# Mutating a minibinder against a BFN domain-containing protein

Our target is a BFN domain-containing protein from Actinomycetes: MPSYVGRVGDDGGLVQVEVVGVRQHLADDEIVVLLLDPESELLVPILIGATEASAIASAQAGIVPPRPMTHDLLRDVLVATGSGLTRVEITRLQDGVFHAELVLSTGPRVDSRASDAIALALRFGCPVMCAAEVVAVAGVEVRATPTEQDLERFRRFLDVVTPEDFGTGQEPDDGPPGRPSTSG

Our starting binder is: NRMKEQLDEVLDRVEEMLENGASKEEAAEYGFEMAIFGRAQSDDPPELAKKILRKFFKKLKEILQ

Predicted complex (target, then binder):
């Protein structure tokens, strides 16, 4: 990774994203992992399964279960064979599927589901990178005030546990509903 | 379009929530969460999905003020 520059796109159109957390939709039990690009303030939701959600959540909480999980075993195998994980890259979104690659410290790149790549990156403490094109096409604008306090409350709201004050705008509307000249 | 229809129903639900005494914060949270899941589930071309979301958030802001 670029050491101190931290600039978006330094490595061929990849940006570093934060793994905000997992969120379950109670009405239909669907689960997403949320990735935030802090530069663009876009939030990328990726549908994942319950097993993958548990793997991501446990890694974020620092929970080491008494029985090894598959992602912990995979980490141990990589280490035992003299490899590590330099970073993961979410490289494209194609037909509704997020494609990822594991970039091993020994050089190889390994195809991965995005959920597994994220779960492993959290265990290694390495960056999660996402193609800027993927962020642009899949991202949802974060609706928060410009203050850091409101952004912090919003991030906590997206976590599992915290009730949240949401800074809804009192801003004048952009115009009456049904005005035809407004494009998207 | 399925995403647009789903989000239009979300706006109706937001209005219903407010009529039933939900706070603006609760309604905004619901609306944002439904937009997140709507985007995650959508197979629409990205430019169309973005346009739908921008219109949705504009209408949501209008309802909540």
């Amino acid at each position: 990774m670029p050491s101190y520059v931290g600039r978006v796109g330094d490595d061929g159109g990849l940006v570093q994203v934060e793994v905000v957390g997992v969120r379950q939709h109670l009405a239909d039990d669907e689960i997403v992992v949320l990735l935030l690009d802090p530069e663009s303030e876009l939030l990328v939701p990726i549908l994942i399964g319950a097993t993958e959600a548990s793997a991501i959540a446990s890694a974020q909480a620092g929970i080491v279960p008494p029985r090894p999980m598959t992602h912990d075993l995979l980490r141990d195998v990589l280490v035992a064979t003299g490899s590590g994980l330099t970073r993961v890259e979410i490289t494209r979104l194609q037909d509704g599927v997020f494609h990822a690659e594991l970039v091993l410290s020994t050089g190889p790149r390994v195809d991965s589901r995005a959920s597994d790549a994220i779960a492993l990156a959290l265990r290694f403490g390495c960056p999660v990178m996402c193609a800027a094109e993927v962020v642009a096409v899949a991202g949802v604008e974060v609706r928060a005030t410009p203050t850091e306090q409101d952004l912090e409350r919003f991030r906590r709201f997206l976590d599992v546990v915290t009730p949240e004050d949401f800074g809804t705008g009192q801003e004048p509307d952009d115009g009456p509903p049904g005005r035809p000249s407004t494009s998207g | 379009n399925r995403m647009k229809e789903q989000l239009d129903e979300v706006l109706d639900r937001v209005e219903e929530m407010l009529e039933n005494g939900a706070s603006k914060e609760e309604a905004a949270e619901y609306g944002f969460e439904m937009a997140i899941f709507g985007r995650a589930q959508s197979d629409d071309p990205p430019e169309l999905a973005k346009k739908i979301l921008r219109k949705f958030f504009k209408k949501l802001k209008e309802i909540l003020q």

Nothing here is measured in a lab: structures and outcomes alike are computed predictions.

## 1. Phe37Leu

The Phe37Leu variant should bind less tightly than the starting binder, which remains our working design. Phe37, on the binder's second helix, lies against target strand residues Arg23, Gln24, His25 and Val32. With leucine, the binder has no reliable predicted placement. Leucine is still hydrophobic, but probably cannot cover this patch as a broad, flat ring does.

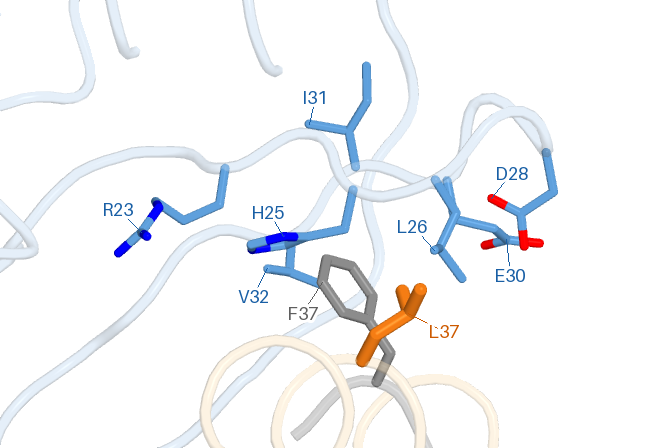
Phe37Leu near target Arg23, His25 and Val32, with the old side chain gray, the new one orange and target residues blue. Here and below, any dashes link polar atoms that lie close in one sampled model; the discussion ignores those that don't recur across predictions.

## 2. Gln41Lys

With Gln41Lys included, we expect the binder to outbind the working design. Further along helix 2, Gln41 hydrogen-bonds to target Glu30. Lysine forms salt bridges with both Glu30 and nearby Asp28, and the binder shifts its position. A positive charge seems to suit this acidic corner, and we carry it forward.

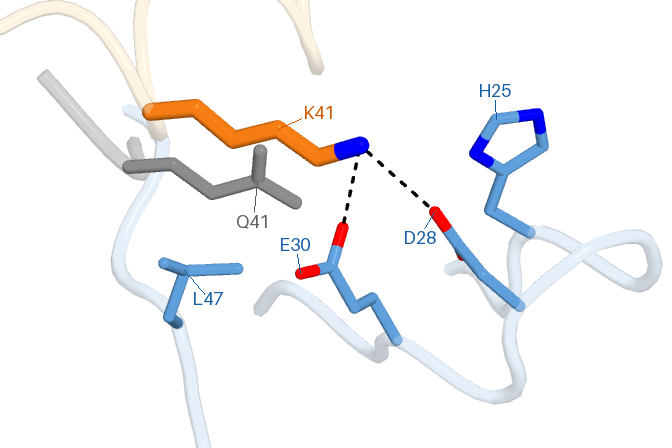
Gln41Lys beside target Asp28 and Glu30.

## 3. Glu33Val

For Glu33Val, the predicted outcome is a loss of affinity. Glu33, also on helix 2, forms a salt bridge with target Arg23. Short, uncharged valine cannot do that and is less comfortable in a helix, which may explain why no convincing complex emerges. We keep glutamate.

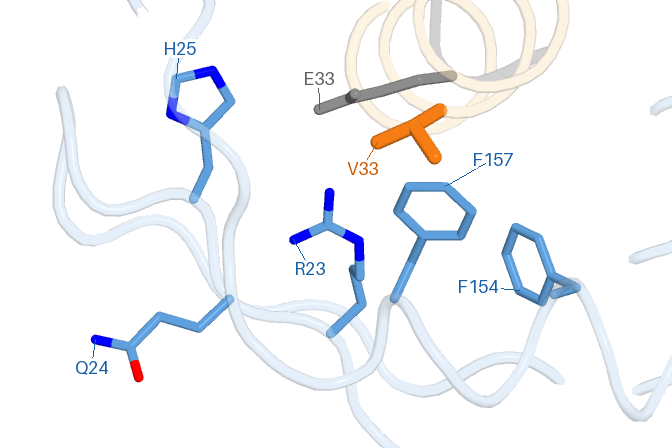
Glu33Val near target Arg23 and Phe157.

## 4. Met34Glu

The Met34Glu variant is predicted to be a much stronger binder, and becomes our working design. Methionine on helix 2 simply rests against target His25, while glutamate keeps that contact and adds a hydrogen bond. Binder Lys41 gains a hydrogen bond to the same histidine, although Phe37 loses contact with target Glu30. We can infer that His25 favors polar partners here.

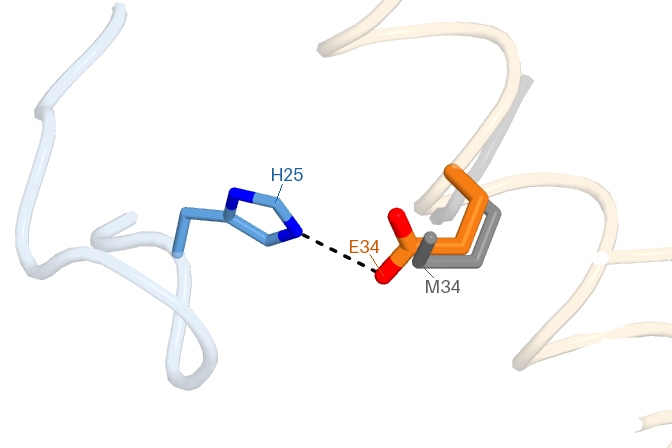
Met34Glu beside target His25.

## 5. Ala40Gly

The predicted effect of Ala40Gly is much weaker binding, so alanine stays. Its methyl group reaches from helix 2 to target Pro45 and Leu47, and without it the binder's placement becomes uncertain. Why might one carbon matter so much? Glycine may both leave a hydrophobic gap and loosen the helix.

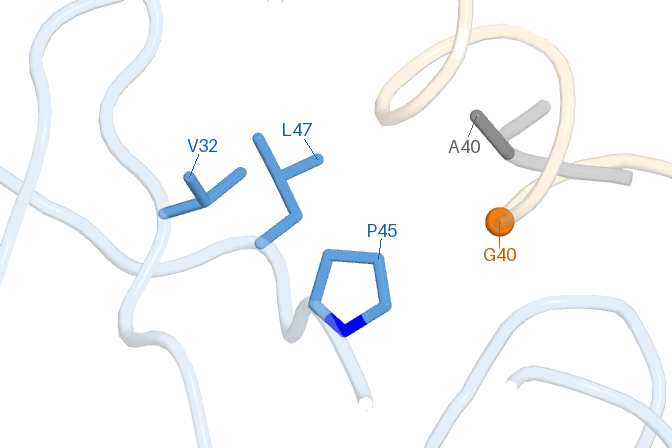
Ala40Gly near target Val32, Pro45 and Leu47.

## 6. Ala40Tyr, Lys41Phe and Phe57Tyr

The variant with Ala40Tyr, Lys41Phe and Phe57Tyr should bind far less tightly, and we set it aside. It puts a large ring in alanine's place, removes the charge paired with target Asp28 and Glu30, and adds a hydroxyl where helix 3 meets target Val140 and Ala144. Any of these could hurt, but we have no trustworthy structure and cannot separate their effects.

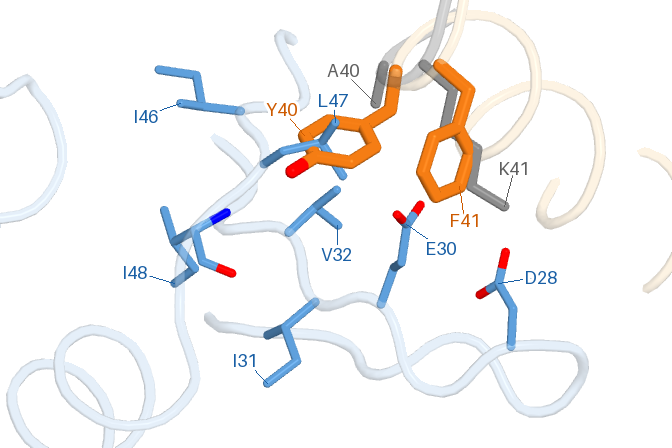
Ala40Tyr and Lys41Phe, overlaid on the earlier design's pose, near target Asp28, Glu30 and Leu47.

## 7. Phe37Asn

As long as Phe37Asn is present, the binder is expected to fall far short of the working design. The ring now touches target Ile31 as well as Arg23, Gln24, His25 and Val32, whereas asparagine yields no dependable binding mode. Giving up both size and hydrophobicity probably explains the large loss. Phenylalanine stays.

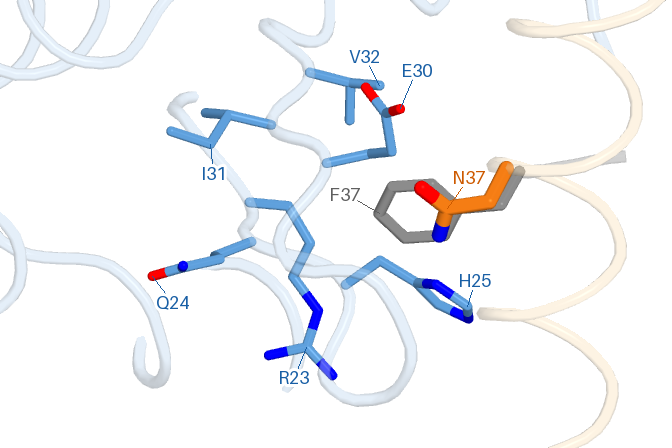
Phe37Asn near target His25, Ile31 and Val32.

## 8. Glu29Asp, Phe32Glu and Lys61Glu

For Glu29Asp, Phe32Glu and Lys61Glu together, the prediction is essentially unchanged affinity. Yet the binder shifts. On helix 2, position 29 trades contact with target Arg153 for a salt bridge to Arg143. Position 32 leaves target Leu43 and Thr145, keeps Val142 and hydrogen-bonds to the backbone of Arg143. On helix 3, position 61 loses its faint contacts and Phe57 leaves target Ala144.

Meanwhile, binder Glu33 pairs with target Arg153, and binder Lys41 reaches target Leu47. Gains and losses plausibly cancel, and we keep the working design.

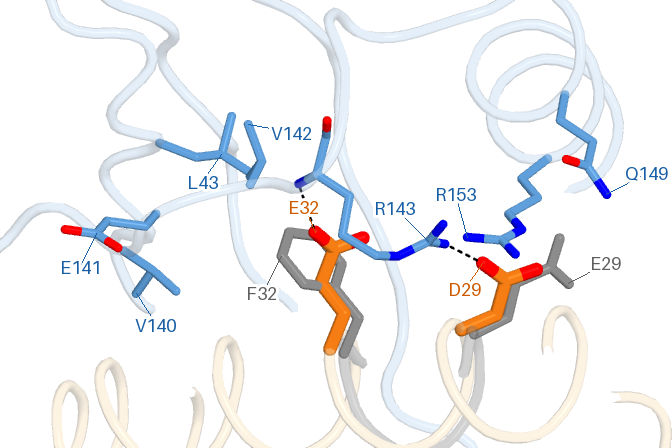
Phe32Glu and Glu29Asp near target Leu43, Val142, Arg143 and Arg153.

## 9. Arg39Leu

The Arg39Leu variant is modelled as a much weaker binder, so we retain arginine. Notice that this helix 2 residue does two jobs: it lies against target Pro45 and Val140, and hydrogen-bonds to the backbone of Val137. Leucine keeps only Pro45, and binder Ile36 also loses target Leu43 and Val140. A new salt bridge from binder Glu25 to target Arg153 apparently cannot compensate.

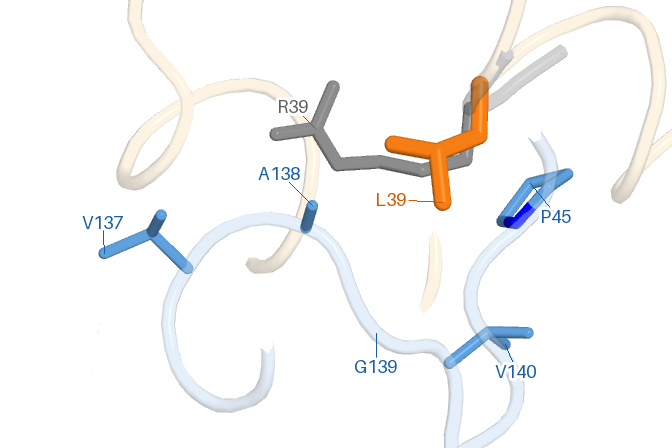
Arg39Leu near target Pro45, Val137 and Val140.

## 10. Leu64Ile

Leu64Ile is expected to make binding neither stronger nor weaker. Here, near the binder's C-terminal end on helix 3, both side chains touch target Pro146. Their similar size and hydrophobicity seem to make them interchangeable, and we stay with leucine.

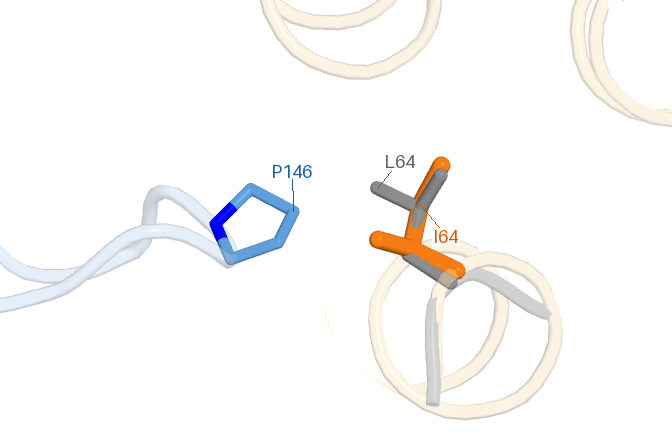
Leu64Ile beside target Pro146, with the old binder overlaid on the new pose.

## 11. Leu64Arg

The Leu64Arg variant should bind about as well as the working design. Arginine exchanges the contact with target Pro146 for a salt bridge to Asp150. That looks like an even trade, a reminder that a new salt bridge need not bring a net gain. Leucine remains.

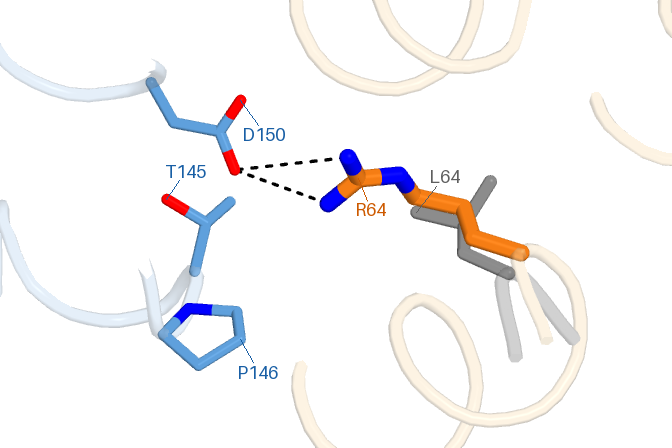
Leu64Arg near target Pro146 and Asp150.

## 12. Glu33Phe, Phe37Asn and Phe57Leu

With Glu33Phe, Phe37Asn and Phe57Leu included, we expect the binder to underperform badly, and we take none forward. The original residues supply the salt bridge to target Arg23, the ring against the strands, and contacts with target Val140 and Ala144. The variant cannot be placed reliably. Phe37Asn was very costly alone, so we learn little about its companions.

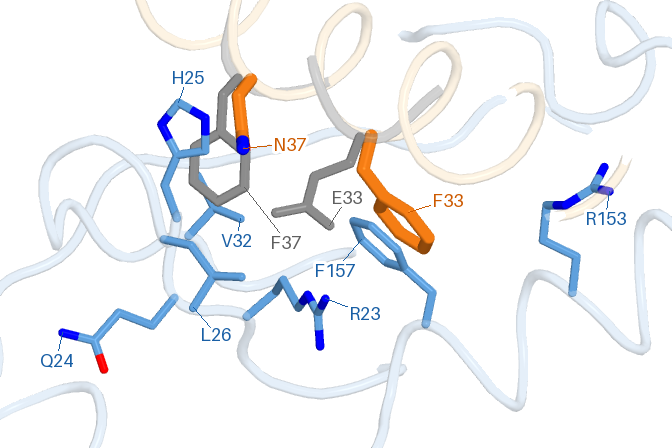
Phe37Asn and Glu33Phe, overlaid on the earlier design's pose, near target Arg23, His25 and Phe157.

## 13. Asn1Ser, Lys55Glu and Lys61Asp

For Asn1Ser, Lys55Glu and Lys61Asp, the predicted outcome is a gain of affinity, and all three join the working design. Neither position 1, at the binder's tip, nor 55, on helix 3, steadily touches the target before or after. Lys61 only grazes target residues 143 to 146. Aspartate loses even that, and binder Phe57 leaves target Ala144.

So the contacts do not explain the gain. The more negative overall charge might matter, but we cannot credit any single mutation.

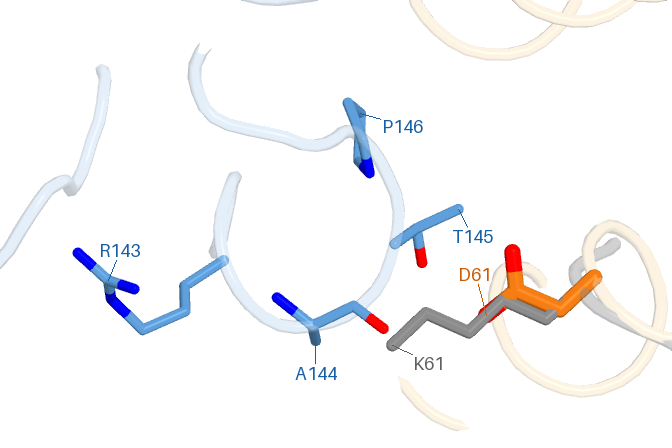
Lys61Asp near target Arg143, Ala144, Thr145 and Pro146.

## 14. Glu33Thr

The Glu33Thr variant is a weaker predicted binder than our new working design. Glutamate's salt bridge to target Arg23 disappears, and threonine only brushes Arg23 and Phe157. Together with valine earlier, this suggests that the position needs reach and negative charge, so we keep glutamate.

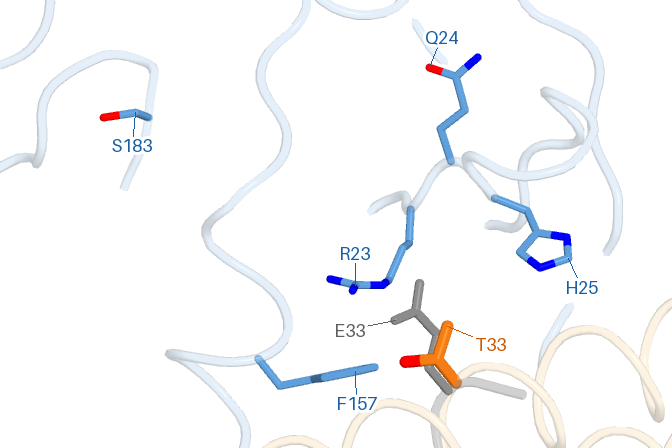
Glu33Thr near target Arg23 and Phe157.

## 15. Ala40Ile

The expected effect of Ala40Ile is that binding gets far weaker, and we leave it behind. Alanine fits against target Pro45 and Leu47, while isoleucine gives no credible complex, perhaps because its branched side chain crowds them. Remember glycine: this spot appears sensitive to both too little bulk and too much.

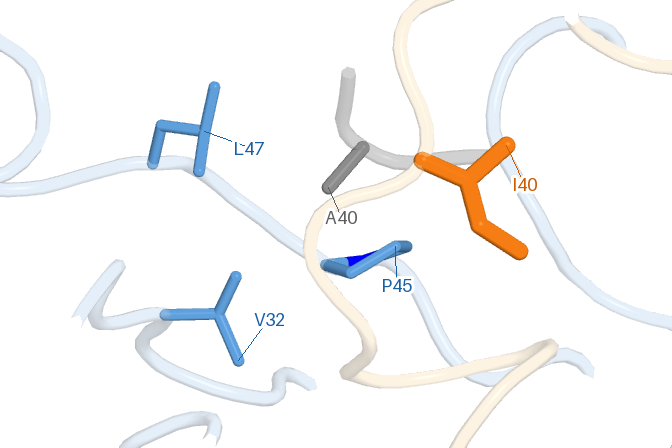
Ala40Ile, overlaid on the earlier design's pose, near target Pro45 and Leu47.

## 16. Glu26Tyr, Phe37Leu and Arg39Gly

The variant with Glu26Tyr, Phe37Leu and Arg39Gly should bind much less tightly, so we drop it. Its placement is unresolved. Glu26, on helix 2, has no lasting target contact to lose. Suspicion therefore falls on Phe37Leu, already unfavorable alone, and on removing the arginine that holds target Pro45, Val137 and Val140, though this round isolates neither.

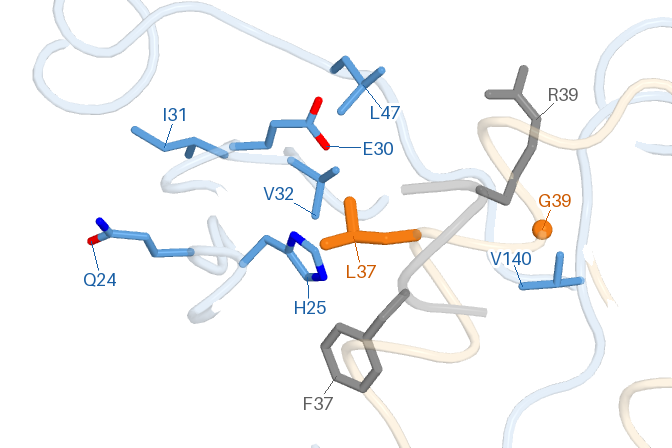
Phe37Leu and Arg39Gly near target His25, Val32 and Val140.

## 17. Tyr30Leu, Phe37Tyr and Pro46Trp

As long as it carries Tyr30Leu, Phe37Tyr and Pro46Trp, the binder is expected to trail far behind the working design, which we keep. Tyr30, on helix 2, has no stable target partner. An added hydroxyl at 37 might disturb the fit against the target's strands, and tryptophan might crowd target Val137, where Pro46 of helix 3 rests. Without a reliable complex, we cannot assign the blame.

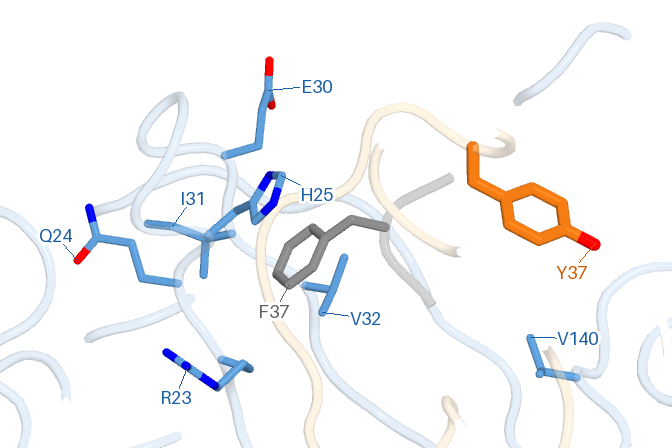
Phe37Tyr, overlaid on the earlier design's pose, near target Arg23, His25 and Val32.

## What this target wants from a binder

Our best design combines Gln41Lys, Met34Glu, Asn1Ser, Lys55Glu and Lys61Asp. Its interface is confidently modelled, and its predicted binding is far stronger than the start's.

Its sequence is: SRMKEQLDEVLDRVEEMLENGASKEEAAEYGFEEAIFGRAKSDDPPELAKKILREFFKKLDEILQ

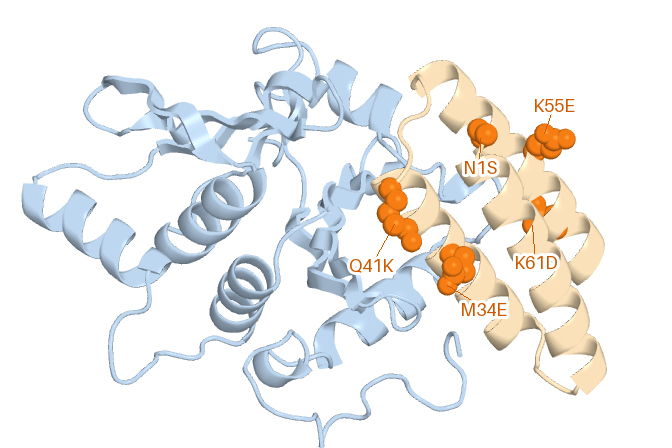
The final complex, with the target pale blue, the binder pale orange and side chains that differ from the start as orange spheres.

The predictions favor an interface carried by binder helix 2. They favor phenylalanine at 37, against target Arg23 to His25, Ile31 and Val32, and a small alanine at 40, against target Pro45 and Leu47. Binder Arg39 supplies both packing and a hydrogen bond to the target's backbone. Binder Ile36, Leu53 and Phe57 gather around target Val140, though none is tested alone.

Around that core, the predictions favor matched polar partners: glutamate at 33 for target Arg23, glutamate at 34 for target His25, and lysine at 41 for target Asp28 and Glu30. Binder position 64 looks tolerant, as do 29 and 32 in the one combination tried.

Finally, they argue against replacing the ring at 37 with something smaller, shrinking or enlarging Ala40, and trading Glu33 or Arg39 for shorter, uncharged side chains.